# An antibody against glycine cleavage H-protein

A lysine in an exposed loop, the residue that carries the lipoyl cofactor in this protein family, marks the site studied here on the glycine cleavage H-protein of *Ignavigranum ruoffiae*. The binder is an antibody Fv with a heavy chain (HC) and a light chain (LC).

Target: MKKDKELLYKLIEGKLNRVYLHPDTLAEIGEVEYINLHAAGPVEAGQVVANIEAEKAAIEIPIEKTGAIVKTNASVEAMPQILSLNKADENWLFEFEEA

Starting design: VH: QVQLVQSGAEVKKPGSSVKVSCKASGGTFSNFVIIWVRQAPGQGLEWMGRINLFFDKTNYAQKFQGRVTITADKSTTTAYMELSSLRSEDTAVYYCARRVAPGTRIALADWGQGTLVTVSS VL: DIQMTQSPSTLSASVGDRVTITCRASQSISSYLAWYQQKPGKAPKLLIYKASNLQSGVPSRFSGSGSGTEFTLTISSLQPDDFATYYCQQLKVTPLTFGQGTKLEIK

Modelled complex:
Amino acid sequence: MKKDKELLYKLIEGKLNRVYLHPDTLAEIGEVEYINLHAAGPVEAGQVVANIEAEKAAIEIPIEKTGAIVKTNASVEAMPQILSLNKADENWLFEFEEA
Amino acid sequence: QVQLVQSGAEVKKPGSSVKVSCKASGGTFSNFVIIWVRQAPGQGLEWMGRINLFFDKTNYAQKFQGRVTITADKSTTTAYMELSSLRSEDTAVYYCARRVAPGTRIALADWGQGTLVTVSS
Amino acid sequence: DIQMTQSPSTLSASVGDRVTITCRASQSISSYLAWYQQKPGKAPKLLIYKASNLQSGVPSRFSGSGSGTEFTLTISSLQPDDFATYYCQQLKVTPLTFGQGTKLEIK
């Protein structure tokens, strides 16, 4: 079984993207109960950058692109219910620059 | 530190319903995820469903969808599992268990003592 | 549903033996696997969580390994208290299915 994409990238400035949990993935796994995000710093394609425990499944999300995590959203780790809100200013996972 | 105490054994007729209780002590009940598992005599463990008390959400195994209802009463720190339209194949010990969270520590560390439900004519 | 298959179904062994029990998943479950011990008339007892982590209070002769689809539980030197039935459980996706069990008997 293959997954298309679990992350959605939105360019905000220059090379900086905000990265979101893909809405299709969120619909499949249900309400997020816990999320742990990789710390800021360099990452390689295929490296796990998020661990999610949700209503229907637990998943590990690999980053699709080599680059650097510039900032993580500590608010979603503290309050995973933010991920279920359709508020792009709040429900992002991290900010990322592709190498 | 969390203890789960279940209601006593029951004998039921086919076609009836049973409601098993699971009383929790210790911890913060409103943050629990309670899972229900059954075990037919001489057989293995079968996952039935769960309730997440923080989100008030339930999930059921497809096999039991439509016959099982999992609920909880936060004021009495008690979870319930009700199974309807009982058949002889539903004879089993029914367990409640608490998922240990958060993080990557998904597992069932706290178990009730089990409730034998016997379905016979 | 993810099917969990244990082998062997029954294992005869003597005190002091090293034993290994295998659990296979029908698809990858990463490391979301737990091992339980169950004695007759008792609730299951958690031994190993997330494939390889020993639960508090469980003797160090128990260990777990594996990821993806193949997992093992090892008891390095059997004690009399270890004769029981052992179950694996996947915790990656609901329903959170169990293996059929491995009964460990005294030889």
């Amino acid at each position: 079984m293959k997954k298309d994409k679990e992350l959605l990238y939105k360019l905000i400035e220059g090379k900086l993207n905000r990265v979101y949990l893909h809405p299709d993935t969120l619909a499949e796994i249900g309400e997020v109960e816990y999320i742990n995000l990789h710390a800021a710093g360099p990452v390689e394609a295929g490296q796990v950058v998020a661990n999610i425990e949700a209503e229907k499944a637990a998943i590990e999300i690999p980053i699709e692109k080599t680059g650097a995590i510039v900032k993580t959203n500590a608010s979603v780790e503290a309050m995973p219910q933010i991920l279920s809100l359709n508020k792009a200013d709040e429900n992002w996972l991290f900010e990322f620059e592709e190498a | 530190q969390v203890q789960l105490v279940q209601s006593g054994a029951e004998v039921k007729k086919p076609g009836s319903s049973v409601k098993v209780s699971c009383k929790a002590s210790g911890g913060t009940f409103s943050n629990f995820v309670i899972i229900w598992v059954r075990q037919a005599p001489g057989q293995g463990l079968e996952w039935m469903g769960r309730i997440n008390l923080f989100f008030d959400k339930t999930n059921y195994a497809q096999k039991f969808q439509g016959r099982v209802t999992i609920t909880a009463d936060k004021s009495t720190t008690t979870a319930y599992m009700e199974l309807s339209s009982l058949r002889s194949e539903d004879t089993a010990v029914y367990y409640c268990a608490r998922r240990v969270a958060p993080g990557t520590r998904i597992a069932l560390a706290d178990w009730g003592q089990g409730t034998l439900v016997t379905v016979s004519s | 549903d993810i099917q969990m298959t244990q082998s062997p179904s029954t294992l005869s062994a003597s005190v002091g033996d090293r034993v290994t029990i295998t659990c296979r998943a029908s698809q990858s479950i990463s490391s979301y696997l737990a091992w339980y011990q169950q004695k007759p008339g008792k609730a299951p007892k958690l031994l190993i969580y997330k494939a390889s982590n020993l639960q508090s209070g469980v003797p160090s002769r128990f260990s777990g390994s594996g990821s993806g689809t193949e997992f093992t539980l090892t008891i390095s030197s059997l004690q009399p208290d270890d004769f029981a039935t052992y179950y694996c459980q996947q915790l990656k996706v609901t329903p959170l299915t169990f293996g059929q069990g491995t009964k460990l008997e005294i030889k």

All structures are computed, and each mutation's effect is deduced from the modelled interface, not measured. Numbering runs sequentially along each chain, without an antibody numbering scheme. Antibody residues carry HC or LC, and unprefixed residues belong to the target. Each candidate is made from the current lead and compared with it.

## The heavy-chain loops

What does HC F55S do in CDR-H2? Predicted affinity falls. HC Phe55 packs against Val32, Glu33 and Gln81, whereas the serine candidate cannot be placed reliably on the target. A small hydroxyl side chain probably cannot cover the surface that the ring does. The starting design stays the lead.

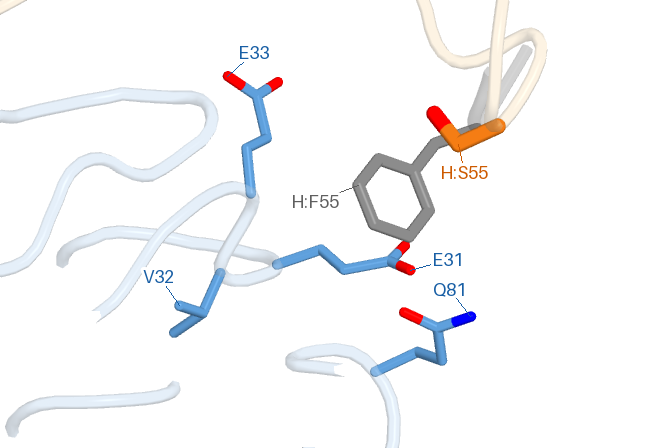
HC F55S beside Val32, Glu33 and Gln81, with the old side chain gray, the new one orange and target residues blue. In every panel, a dashed line is a polar contact in that particular model; only those that persist from model to model count as bonds in the text.

How does HC R105F, in CDR-H3, fare? Predicted affinity is essentially unchanged. Neither arginine nor phenylalanine makes lasting contact with the target, which may explain why exchanging a charge for a ring matters so little. The mutation is not kept.

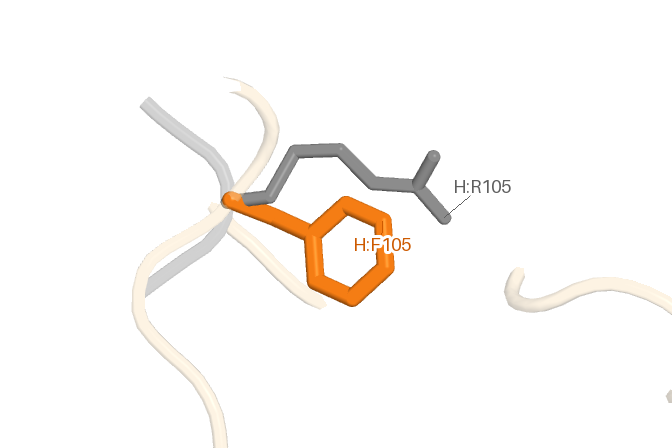
HC R105F, with no target residue near enough to be drawn.

## CDR-L1 and the strand from Ala58 to Glu60

What follows from LC Y32R? Predicted affinity decreases. LC Tyr32 lies against Ala58 and Glu60, and with arginine the model finds no dependable binding mode. Pairing with Glu60 looks attractive on paper, but a flexible, charged chain seems a poor substitute for a flat ring. Tyrosine stays.

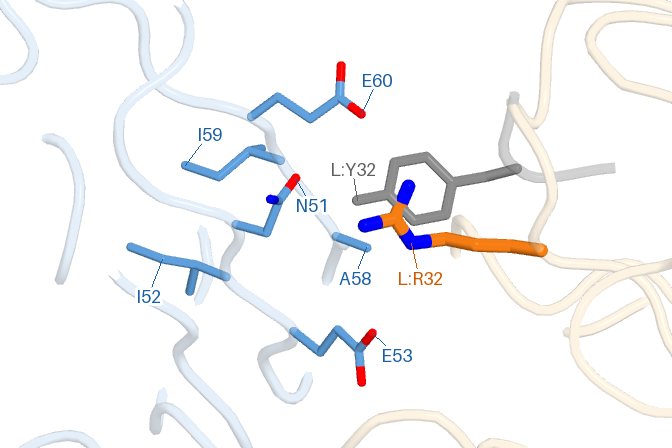
LC Y32R near Ala58, Ile59 and Glu60.

And LC Y32W? Predicted affinity falls, and tyrosine is retained. The complex becomes uncertain, so aromatic character alone appears insufficient for packing on Ala58 and Glu60. Tryptophan is bulkier and lacks the hydroxyl, and either difference could matter.

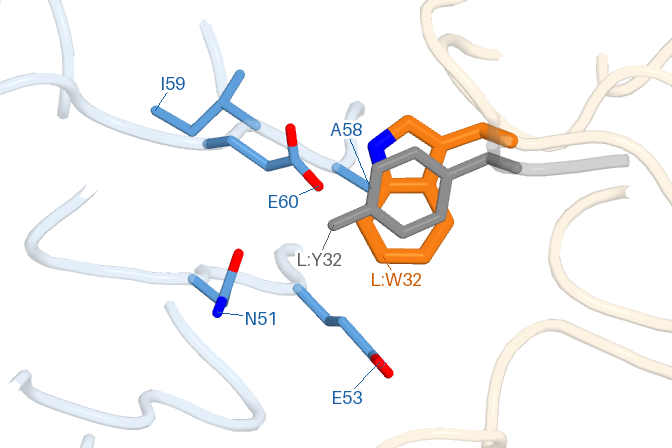
LC Y32W near Ala58, Ile59 and Glu60.

What about LC Y32P? Predicted affinity falls sharply, and the candidate is dropped. No trustworthy arrangement emerges. Proline offers little of tyrosine's reach toward the strand and also restricts the backbone, so it may distort the loop as well.

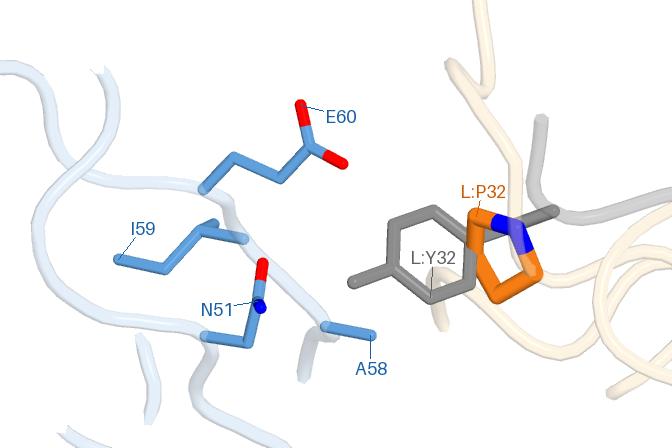
LC Y32P near Asn51, Ala58 and Glu60.

## Around Glu33, Tyr34 and the neighbouring strand

What happens when HC N52Q and HC P102R come together? Predicted affinity decreases greatly. In the current lead, HC Asn52 of CDR-H2 hydrogen-bonds to Glu33, and HC Pro102 of CDR-H3 rests on Tyr34. The candidate's placement is unresolved. A longer amide might overshoot and arginine might pack poorly, but the blame cannot be divided. Neither is kept.

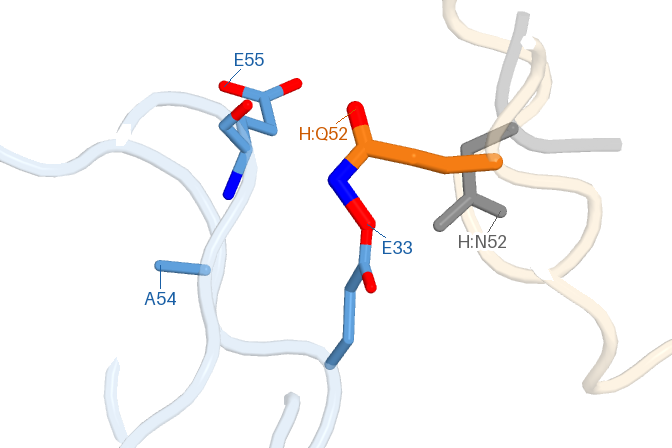
HC N52Q beside Glu33, Ala54 and Glu55.

How does HC P102Q do alone? Predicted affinity decreases, so proline stays. The model no longer settles on a complex. Proline's compact ring sits well against aromatic side chains such as Tyr34 and stiffens its own loop, and glutamine plausibly gives up both advantages.

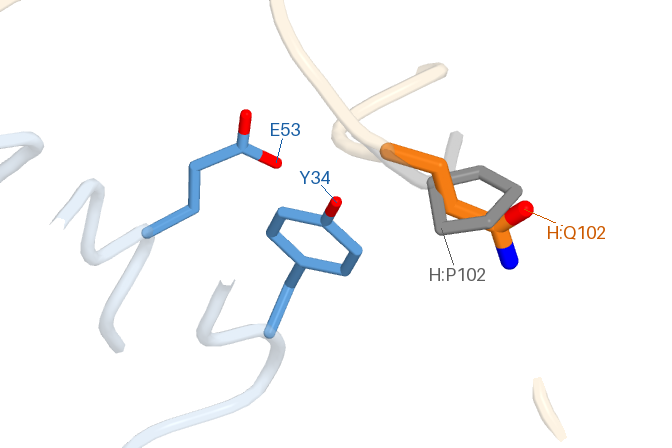
HC P102Q beside Tyr34 and Glu53.

What comes of LC Y32N with LC K92A? Predicted affinity falls steeply, and both are discarded. LC Lys92, in CDR-L3, hydrogen-bonds to the Ala58 backbone, including through its own backbone. Alanine could in principle keep that main-chain pairing, while asparagine removes the ring lying on Ala58 and Glu60. With no reliable model and no separate tests, their shares remain unknown.

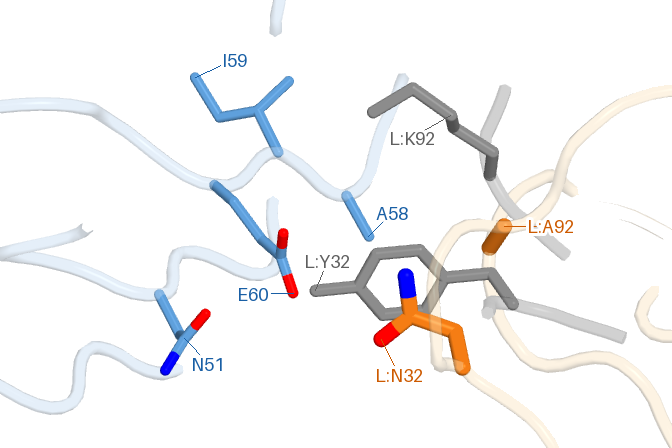
LC Y32N and LC K92A near Ala58, Ile59 and Glu60.

What is the effect of HC F54Y, in CDR-H2? Predicted affinity rises, and this candidate becomes the current lead. Both rings only graze Gln81, so the contacts do not explain the gain. An added hydroxyl may simply suit this polar edge of the interface.

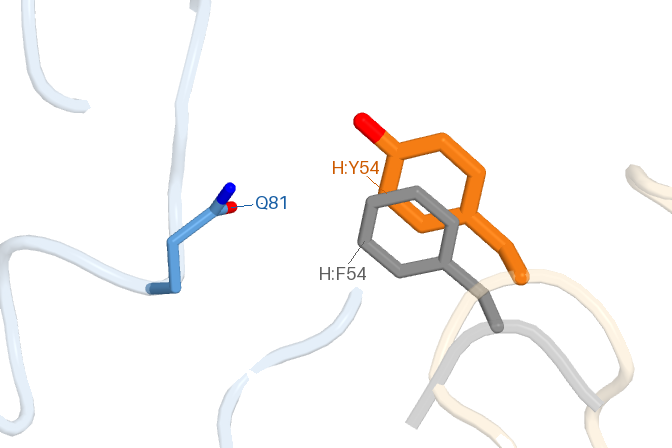
HC F54Y beside Gln81.

Where does HC P102F leave the design? Predicted affinity decreases markedly, and the mutation is rejected. Phenylalanine might be expected to stack on Tyr34, yet no convincing complex forms. Taken with the glutamine result, this suggests that proline's size or backbone shape matters more than hydrophobicity alone.

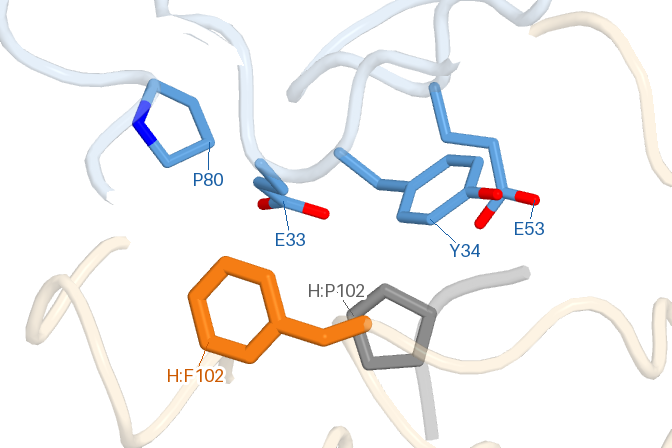
HC P102F laid onto the earlier design's pose, near Glu33, Tyr34, Glu53 and Pro80.

How does HC R99K fare with LC Y32V? Predicted affinity falls, and the lead is unchanged. HC Arg99, in CDR-H3, forms a salt bridge with Glu33. Lysine keeps the charge but lacks the broad guanidinium group, while valine is much shorter than LC Tyr32. The binding mode is uncertain, and either mutation could be responsible.

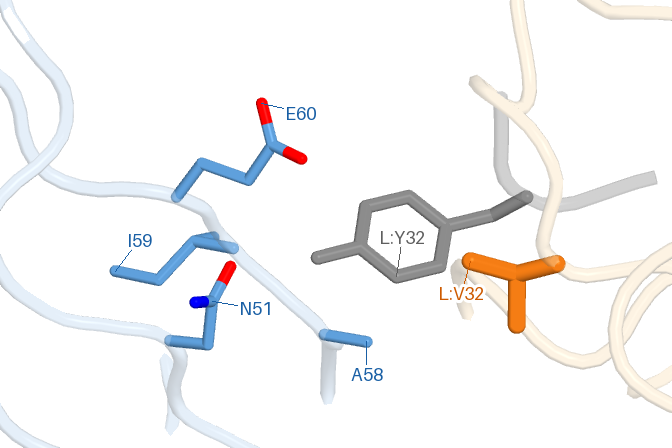
LC Y32V near Ala58, Ile59 and Glu60.

## The edge at Glu60

What does LC S30Q do in CDR-L1? Predicted affinity increases greatly, and the mutation joins HC F54Y in the current lead. Serine hydrogen-bonds to Glu60, whereas the longer glutamine packs against that residue and bonds to its backbone. LC Ser31 now hydrogen-bonds to Glu60, and LC Tyr32 gains packing on Ile59 and a bond to its backbone. The whole loop appears to seat more closely along the strand.

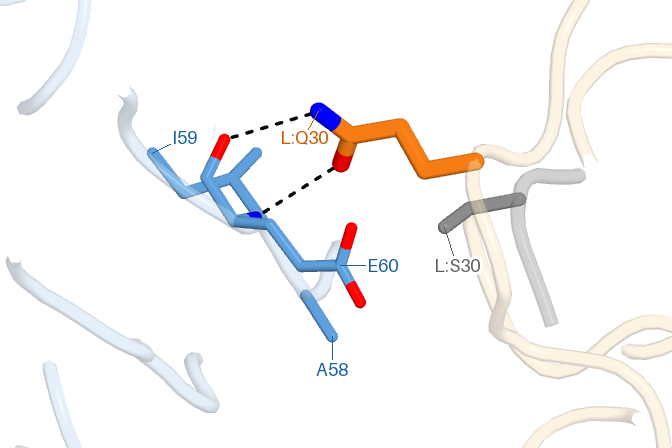
LC S30Q beside Ala58, Ile59 and Glu60.

And LC Q30R, at the same position? Predicted affinity falls sharply, so glutamine stays. Its packing and backbone bond at Glu60 give way to a complex that cannot be modelled with confidence. Glutamine's amide can both donate and accept hydrogen bonds, while arginine's longer side chain only donates. Fit to the strand seems to outweigh opposite charge.

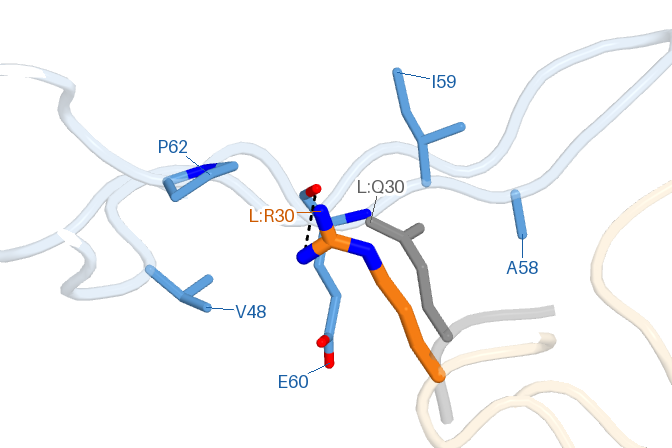
LC Q30R near Ile59, Glu60 and Pro62.

## The acidic patch and the Lys56 loop

What results from HC F55R with HC R99H? Predicted affinity decreases steeply, and neither is kept. HC Arg55 bonds to the Glu33 backbone in place of the ring's packing. HC Arg99, which in the current lead forms salt bridges with Glu33 and Glu53, becomes a shorter, mostly neutral histidine with no stable contact.

HC Arg105 now engages Glu53 and the Ala54 backbone, but HC Ile106 loses its packing on Glu53 and LC Ser31 its bond to Glu60. The lost salt bridges are a plausible cause, though neither mutation is isolated.

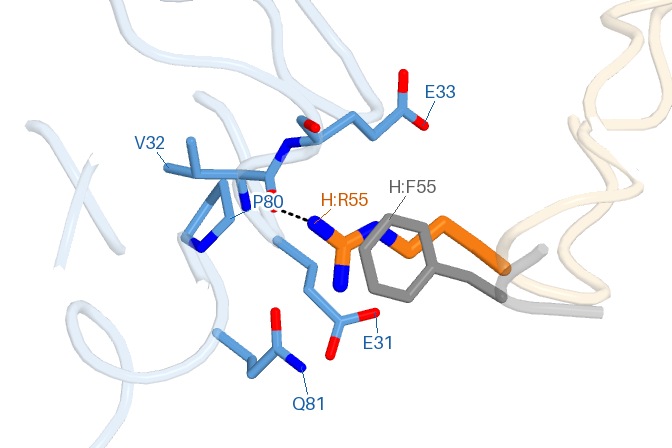
HC F55R near Glu31, Val32, Glu33 and Gln81.

What about LC K92L with LC V93L, in CDR-L3? Predicted affinity falls a long way, and the pair is set aside. In the current lead, LC Lys92 bonds to the Ala58 backbone and LC Val93 brushes Lys56 and Ala57. The candidate has no well-defined placement. The leucines may disturb the backbone pairing, or the lost charge may matter on this acidic target.

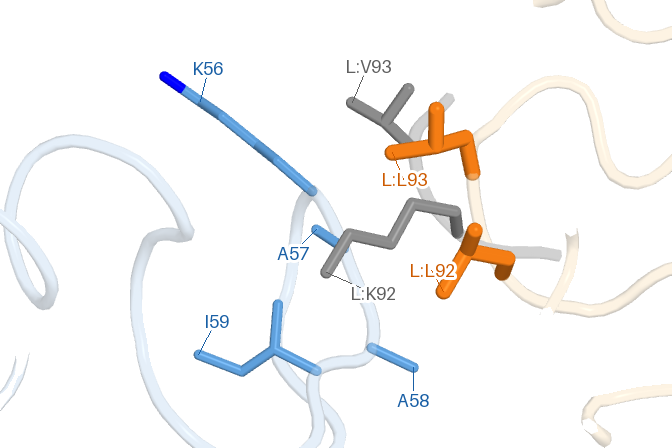
LC K92L and LC V93L beside Lys56, Ala57, Ala58 and Ile59.

How do HC G103E and LC T94I fare together? Predicted affinity increases, and both are carried forward. In CDR-H3, HC Gly103 skims Tyr34 and Glu53, while the glutamate skims only Tyr34. In CDR-L3, isoleucine keeps threonine's backbone bond and packing with Lys56, and may better suit the lysine's hydrocarbon stem. HC Asn52 also gains packing on Glu33. These modest changes do not reveal which mutation helps.

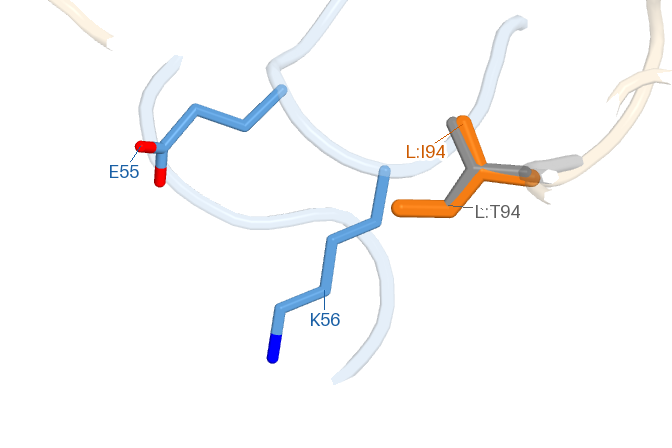
LC T94I beside Glu55 and Lys56.

## The assembled interface

The best design combines HC F54Y, HC G103E, LC S30Q and LC T94I. Its predicted affinity is far above the starting design's, and its interface is modelled confidently.

Best design: VH: QVQLVQSGAEVKKPGSSVKVSCKASGGTFSNFVIIWVRQAPGQGLEWMGRINLYFDKTNYAQKFQGRVTITADKSTTTAYMELSSLRSEDTAVYYCARRVAPETRIALADWGQGTLVTVSS VL: DIQMTQSPSTLSASVGDRVTITCRASQSIQSYLAWYQQKPGKAPKLLIYKASNLQSGVPSRFSGSGSGTEFTLTISSLQPDDFATYYCQQLKVIPLTFGQGTKLEIK

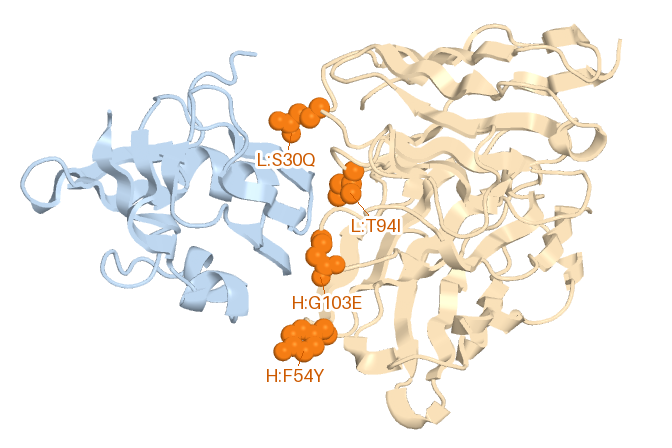
The whole complex, with the target pale blue, the binder pale orange and the side chains that differ from the start as orange spheres.

At the acidic patch, the predictions favor positive side chains in particular places: HC Arg50 at Glu33, HC Lys57 at Glu31 and HC Arg99 at Glu53. Around them, HC Asn52 and the HC Phe55 ring meet Glu33, HC Ile106 packs on Glu53, and compact HC Pro102 rests on Tyr34. Tyrosine is preferred to phenylalanine at HC 54.

From Lys56 to Glu60, they favor backbone hydrogen bonds supported by close packing. LC Lys92 and LC Ile94 pair with the target's main chain, and LC Val93 lies on Ala57. LC Tyr32 covers Ala58 through Glu60, a neutral amide at LC 30 reaches the Glu60 backbone, and LC Ser31 and LC Lys50 engage that same glutamate.

The predictions argue against replacing LC Tyr32 or HC Pro102, shrinking HC Phe55 to serine, or adding arginine merely because a glutamate is close. Changes to HC Asn52, HC Arg99, LC Lys92 and LC Val93 also look unfavorable, though these are tested only in pairs.